# Nanobody recognition of a bacterial VOC domain-containing protein

The starting design is a 122-residue nanobody modelled against a bacterial VOC domain-containing protein. All structures and outcomes here are computed predictions, not measurements.

Target sequence: MKNAINWFEIPATDYERAKKFYNAMLGIEIADMPMPEGQYGMFPYDNDNNGVGGGLVEMEGVKPSAEGITIYLNGGDDLSAPLGRVGAAGGKVIMPKTDIGENGFMAQFLDTEGNRVALHSWN

Starting nanobody: QVQLQESGGGLVQPGGSLRLSCAASGFTLSRYFMSWVRQAPGEGREWVSYIMPNIGKQYYARSVKGRFTIARDNVKNTLYLLMDSLKSDDTAVYYCARGKPDGSDSEYFDHWGQGTQVTVSS

Predicted complex (target, then binder):
Amino acid sequence: MKNAINWFEIPATDYERAKKFYNAMLGIEIADMPMPEGQYGMFPYDNDNNGVGGGLVEMEGVKPSAEGITIYLNGGDDLSAPLGRVGAAGGKVIMPKTDIGENGFMAQFLDTEGNRVALHSWN
Amino acid sequence: QVQLQESGGGLVQPGGSLRLSCAASGFTLSRYFMSWVRQAPGEGREWVSYIMPNIGKQYYARSVKGRFTIARDNVKNTLYLLMDSLKSDDTAVYYCARGKPDGSDSEYFDHWGQGTQVTVSS
Repeated sequence: MKNAINWFEIPATDYERAKKFYNAMLGIEIADMPMPEGQYGMFPYDNDNNGVGGGLVEMEGVKPSAEGITIYLNGGDDLSAPLGRVGAAGGKVIMPKTDIGENGFMAQFLDTEGNRVALHSWN
Repeated sequence: QVQLQESGGGLVQPGGSLRLSCAASGFTLSRYFMSWVRQAPGEGREWVSYIMPNIGKQYYARSVKGRFTIARDNVKNTLYLLMDSLKSDDTAVYYCARGKPDGSDSEYFDHWGQGTQVTVSS
């Protein structure tokens, strides 16, 4: 098993608000996918080199939560950059950049939807 | 180069069945968000069905749910649309489309096939 996950999904109650948050915070452009019902956006990832991607989802039965599973998003070279943008993008830092020894660094934040999400980087 | 080629369309009576195929080349089909989209003459595009990269979760428009099935064969690198209980309202050109890897322009899909005609009439 090369990767423990193949895909992730982050729920939203306001898709456009959440999209603006993640675009600004991560410095990315989430790609809208037209859906018969609800809204779906794809986080960019390396399709051709077995990268793992995920979706931002607003659909019936899908609810944000600060409890349960934690997703560790790729913080790039140094998670300080995306973490530093969390507040201005409308989220809240709840665990600052934390040294975890030989495994690098982590942090946690609340997004605009109320999800608790983490970042990881090696520097 | 990325290419998509649809086949399997034709003339069928109401209540009939068809299987559409979309042969993909130049990329690994299972790594992309893939869709069937249809367009009747003089009408806009209607998104029929989607299949997610990797996990293969399937989505359907209300108008086709329970009648159509999207599937992929990763060995043959081919997308399918299995259509049952066909109605005259299903008459359209059916396109296979690949979802964009980023959101940098106004189109949702970056590659389309040429389309295959499905005609449902008595």

Numbering is sequential along each chain, and residues belong to the nanobody unless marked as the target's.

The interface has a hydrophobic centre. F33 of CDR1 lies against target M33 and M42. In CDR2, M52, P53 and I55 gather around target W7, while Y50 and Y59 meet target M35. Y50 also hydrogen-bonds to the backbone of target P34, a proline contacted by framework W47 and by Y108 of CDR3. Elsewhere, R31 and Y32 hydrogen-bond to the target's Y45–N50 loop, and framework R62 forms a salt bridge with target E37.

Candidate 1. Due to Y32D and I55V, the predicted interaction is undermined. Y32 rests on target N47 and hydrogen-bonds to target D48, which an aspartate may repel. Valine offers target W7 less surface than isoleucine. The variant has no reliable pose, so both explanations are inferences, and the starting design remains the parent sequence.

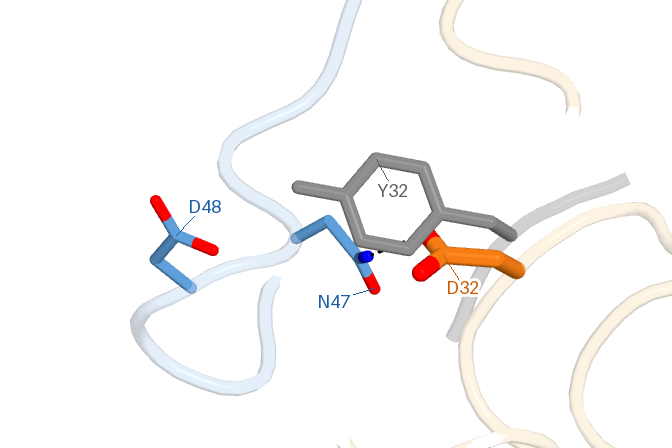
Y32D beside target N47 and D48, with the old side chain gray, the new one orange and target residues blue. The close-ups each come from a single predicted structure, whose polar contacts are dashed; the text follows the consensus of the predictions, so the two can differ.

Candidate 2. By the model's reckoning, the P101Y/Y108E variant is a weaker binder than the parent sequence. In CDR3, P101 only grazes target P44 and N47, whereas Y108 covers target D32 and P34. The new contacts are uncertain, but glutamate may be unwelcome beside that aspartate.

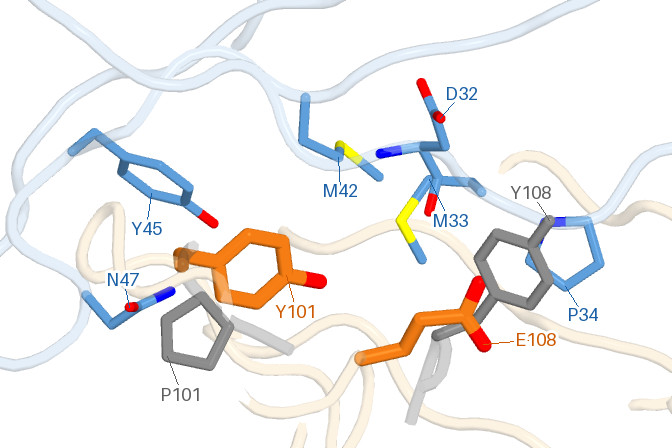
P101Y and Y108E with target D32, P34 and N47.

Candidate 3. In silico, the I55W/G103H variant's affinity declines relative to the parent sequence. I55 leans on target W7, and G103 of CDR3 skims target E29, I30 and A31. Large rings could crowd either site, though no dependable structure confirms this.

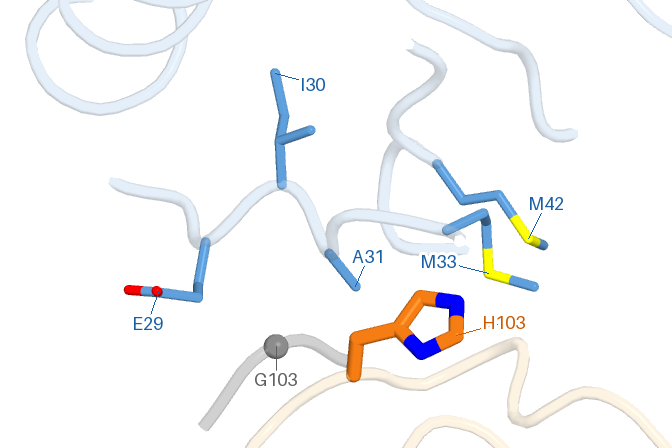
G103H near target E29, I30 and A31.

Candidate 4. After F33M, Y50M and G103K, the modelled interface is plausibly far less stable. Two aromatic rings leave the methionine-rich centre, along with the hydroxyl that bonds to the backbone of target P34. These losses may matter, but the pose is unresolved and the lysine could also contribute.

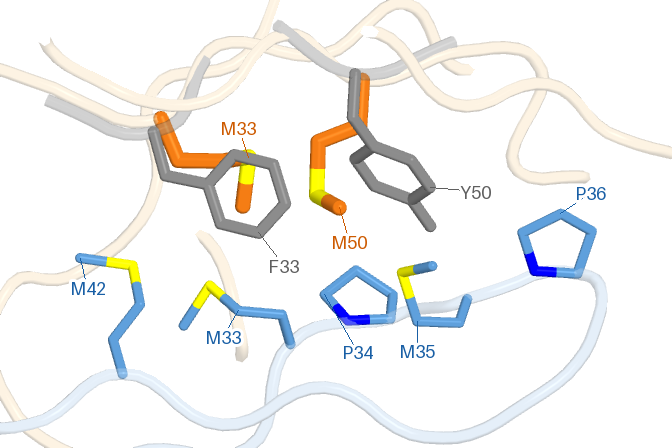
Y50M and F33M around target M33, P34, M35 and M42.

Candidate 5. Due to Y59F and P101L, the computed interaction is undermined. Phenylalanine preserves the ring that meets target M35 and M59, while leucine removes proline's restraint on CDR3. A looser loop is one possible cause, but the variant cannot be placed with confidence.

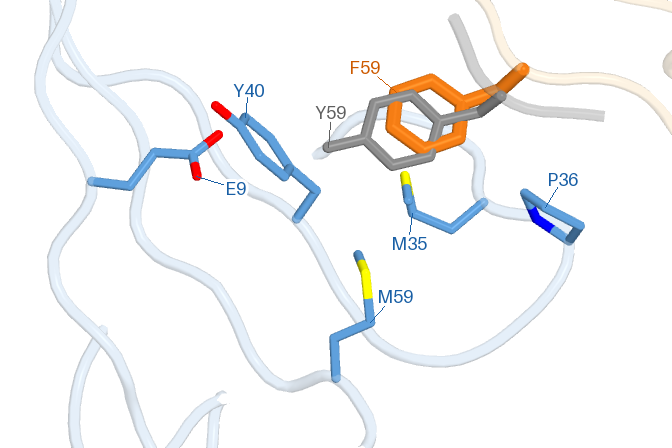
Y59F beside target M35 and M59.

Candidate 6. By the model's reckoning, the Y32P/F33I/G99Y variant binds more weakly than the parent sequence. CDR1 gives up two rings and the side chain that bonds to target D48. A bulky tyrosine replaces G99 of CDR3, which has no persistent target contact. With no trustworthy pose, lost packing cannot be told from crowding or loop distortion.

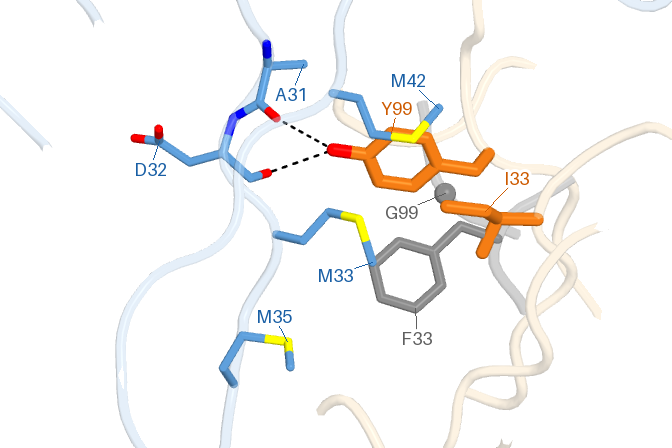
F33I and G99Y near target M33 and M42.

Candidate 7. In silico, the R31H/Y32H/G103Y variant's affinity falls far below that of the parent sequence. R31 hydrogen-bonds to target N50 and, through its backbone, to target Y45 and N47. Two shorter histidines may fit this loop poorly, or tyrosine may strain CDR3. The new arrangement is undetermined.

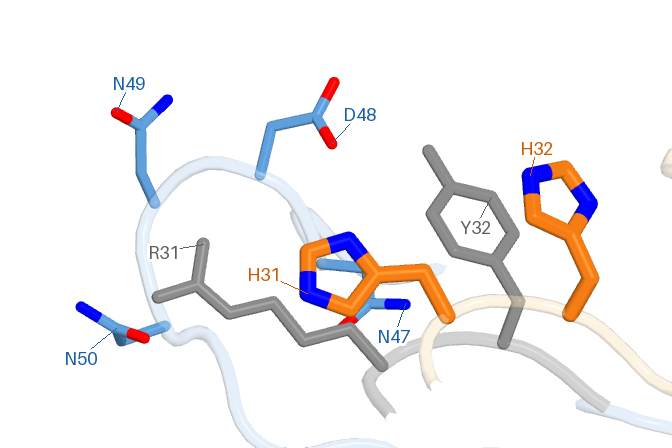
R31H and Y32H beside target N47, D48 and N50.

Candidate 8. The predicted interface after R31K and Y108T is plausibly less stable. Lysine keeps arginine's charge but has fewer hydrogen-bond donors for the target's polar loop, and threonine may be too short to cover target P34. No reliable pose tests either idea.

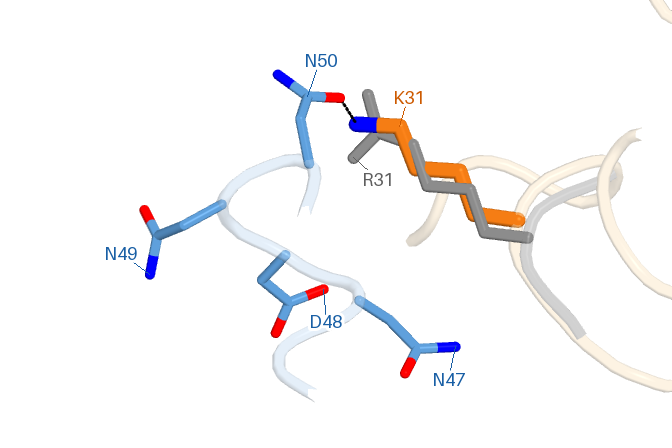
R31K beside target N47, D48 and N50.

Candidate 9. Due to R31Q, M52E and N54L, the interaction is expected to weaken. Glutamate brings charge to a position nestled against target W7 and Y40, leucine cannot reproduce the hydrogen bond from N54 to the backbone of target N6, and position 31 loses its charge. Any of these could be costly, and the resulting contacts are unknown.

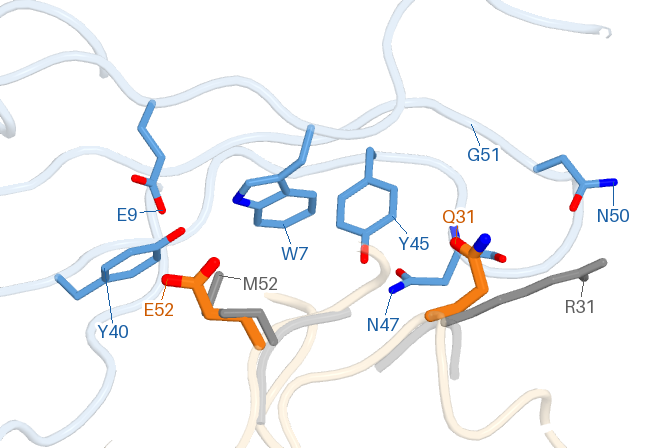
R31Q and M52E with target W7, Y40, N47 and N50.

Candidate 10. By the model's reckoning, the F33W/P53F/P101L variant is a weaker binder than the parent sequence. F33 and P53 both touch target M42, so enlarging them together may overfill the site. Losing two prolines may also loosen the loops, although the geometry remains unclear.

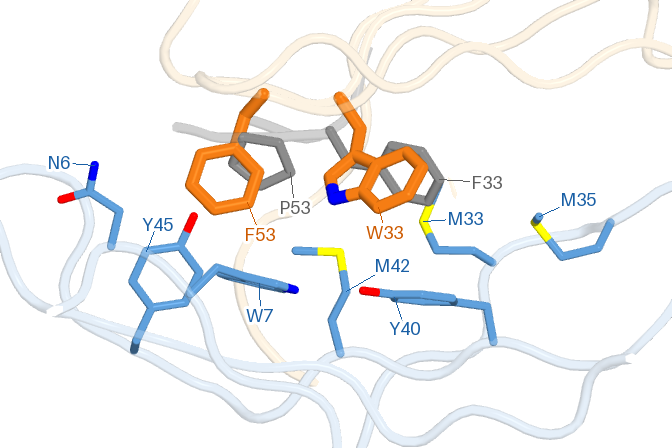
F33W and P53F around target W7, M33 and M42.

Candidate 11. In silico, the F33Y/M52Q/Y59R variant's affinity declines relative to the parent sequence. All three substitutions add polarity where the original side chains meet target methionines or aromatic rings. Burying polar groups without partners is a possible penalty, but no convincing pose emerges.

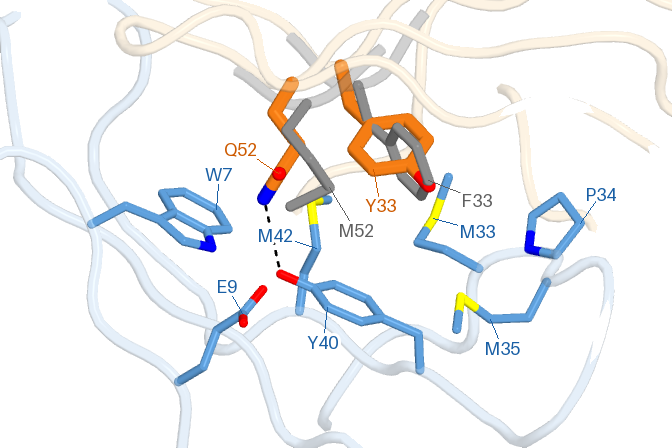
F33Y and M52Q among target W7, M33, Y40 and M42.

Candidate 12. After D102I and Y108K in CDR3, the modelled interface is plausibly as stable as before. The faint contact of D102 with target A31 disappears, and K108 only brushes target P34, where tyrosine covers target D32 as well. The tyrosine therefore seems dispensable, but neither substitution is carried forward.

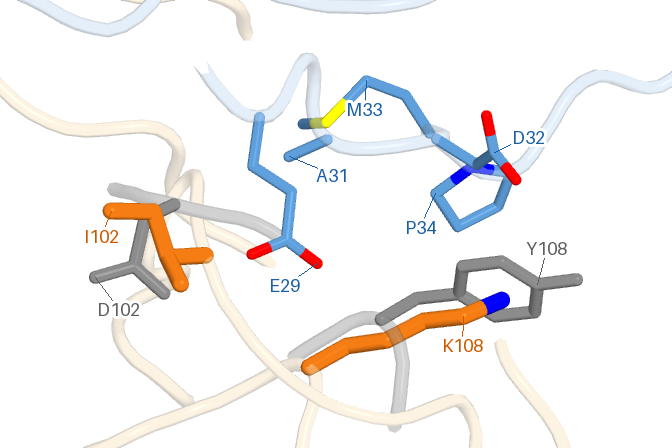
Y108K and D102I near target A31, D32 and P34.

Candidate 13. Due to P53Y, P101H and D102W, the predicted interaction is undermined. Compact P53 fits against target W7 and M42, where tyrosine may lack room. The other two substitutions put rings at lightly engaged CDR3 positions. Without a settled pose, the cause stays open.

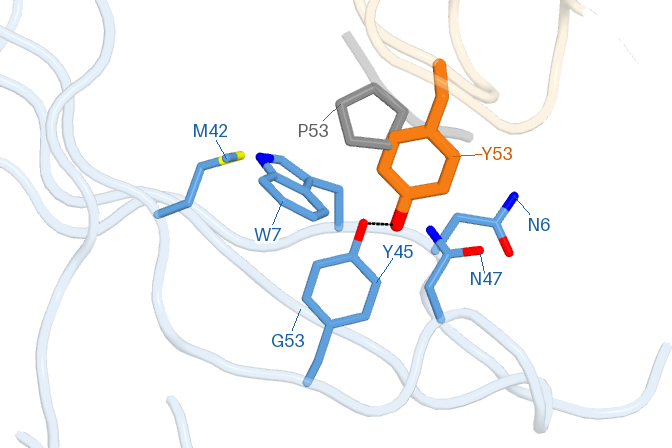
P53Y beside target W7 and M42.

Candidate 14. By the model's reckoning, the Y50W/Y59F variant is a stronger binder than the parent sequence. W50 keeps the contact with target M35 and the hydrogen bond to the backbone of target P34, and it also reaches target M33. Indole probably suits this site by combining a broad face with an NH donor. F59 still meets target M35 and M59, and its own contribution is not isolated. Both substitutions enter the parent sequence.

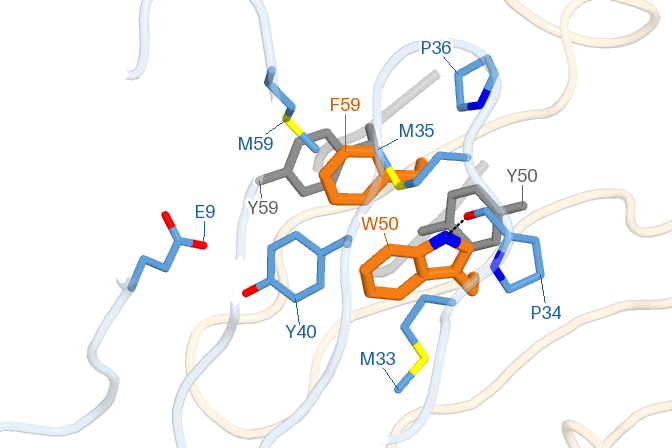
Y50W and Y59F against target M33, P34, M35 and M59.

Candidate 15. In silico, the Y32W/G99V/Y108L variant's affinity improves greatly over the parent sequence. W32 preserves tyrosine's packing against target N47 and D48 and its hydrogen bond to the latter. V99 gains a contact with target M33, while L108 keeps target P34 and releases target D32. Fuller nonpolar coverage of the centre may explain the gain, though no single substitution can claim it. All three are carried forward.

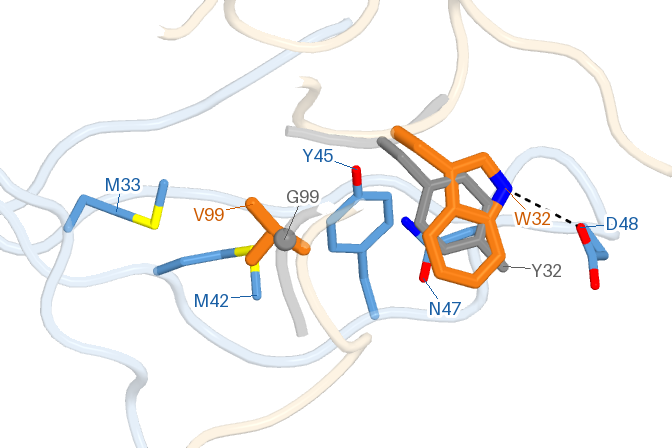
Y32W and G99V with target M33, N47 and D48.

Candidate 16. The computed interface after R31K, F33N and W50Y is plausibly far less stable. K31 loses arginine's hydrogen bond to the backbone of target D48, and N33 loses the contact with target W7 that F33 now makes. Y50 gives up target Y40 and the bond to the backbone of target P34. New contacts, from M52 and P53 to target M42 and a salt bridge from K57 to target E9, apparently cannot compensate.

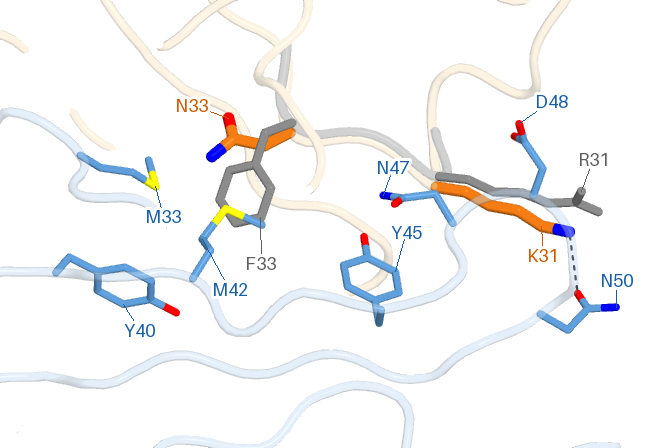
R31K and F33N with target M33, M42, D48 and N50.

Candidate 17. Due to D102W and L108F, the predicted interaction is severely undermined. In the parent sequence D102 now rests on target P44, whereas W102 finds no lasting partner. F108 touches target M33 as well as target P34, but W47 loses target P36. The larger rings may shift the binder, though these modest contact changes do not fully explain so large a drop.

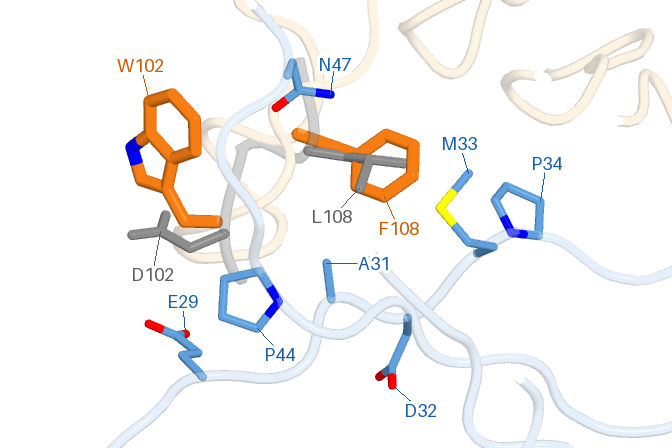
L108F and D102W near target M33, P34 and P44.

Candidate 18. By the model's reckoning, the R31Q/W32H/G103V variant is a far weaker binder than the parent sequence. Q31 loses the bond to the backbone of target D48, and H32 still bonds to that residue but no longer lies against it. V103 trades glycine's backbone-to-backbone hydrogen bond with target E29 for packing against target E29 and A31. The losses seem to outweigh both this packing and a new contact between F33 and target Y40.

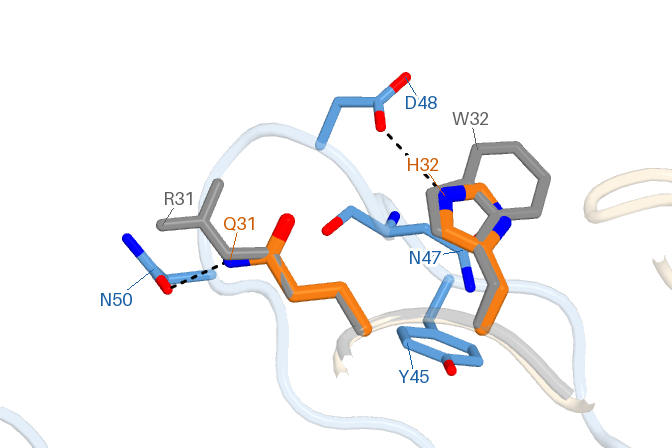
R31Q and W32H beside target Y45, N47, D48 and N50.

The best design is candidate 15, which carries Y32W, Y50W, Y59F, G99V and Y108L. It is predicted to bind far better than the starting design, and its interface is modelled with moderate confidence.

Final nanobody: QVQLQESGGGLVQPGGSLRLSCAASGFTLSRWFMSWVRQAPGEGREWVSWIMPNIGKQFYARSVKGRFTIARDNVKNTLYLLMDSLKSDDTAVYYCARVKPDGSDSELFDHWGQGTQVTVSS

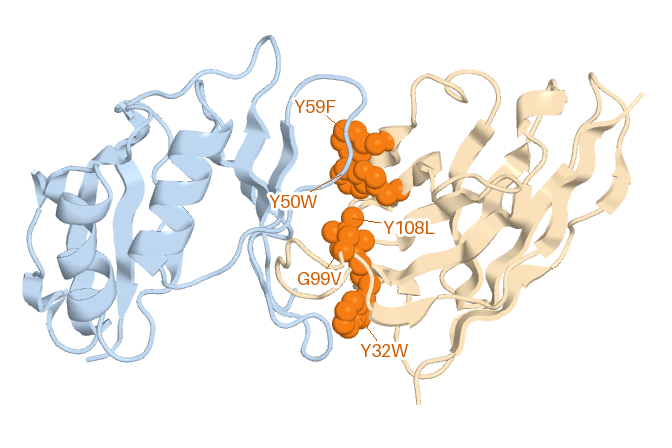
The final complex, with the target pale blue, the nanobody pale orange and side chains that differ from the start as orange spheres.

The predictions favor hydrophobic coverage of target M33, P34 and M35. This comes from a broad ring with a hydrogen-bond donor at binder position 50, phenylalanines at 33 and 59, aliphatic side chains at 99 and 108, and framework W47. Nearby, M52, P53 and I55 give target W7 a nonpolar rest. At the target's Y45–N50 loop, the favored pair is R31 and W32, which both pack and hydrogen-bond. R62 supplies a positive charge for target E37, while D102 and G103 hold CDR3 against target P44 and E29.

Because every candidate combines substitutions, the cautions for single positions are inferences. The predictions disfavor added polarity at 33, 52 and 59, large rings at 53, 55, 99 and 102, and replacement of R31, F33, P101 or G103. Extra bulk appears to help where it extends nonpolar packing and leaves the existing hydrogen bonds intact.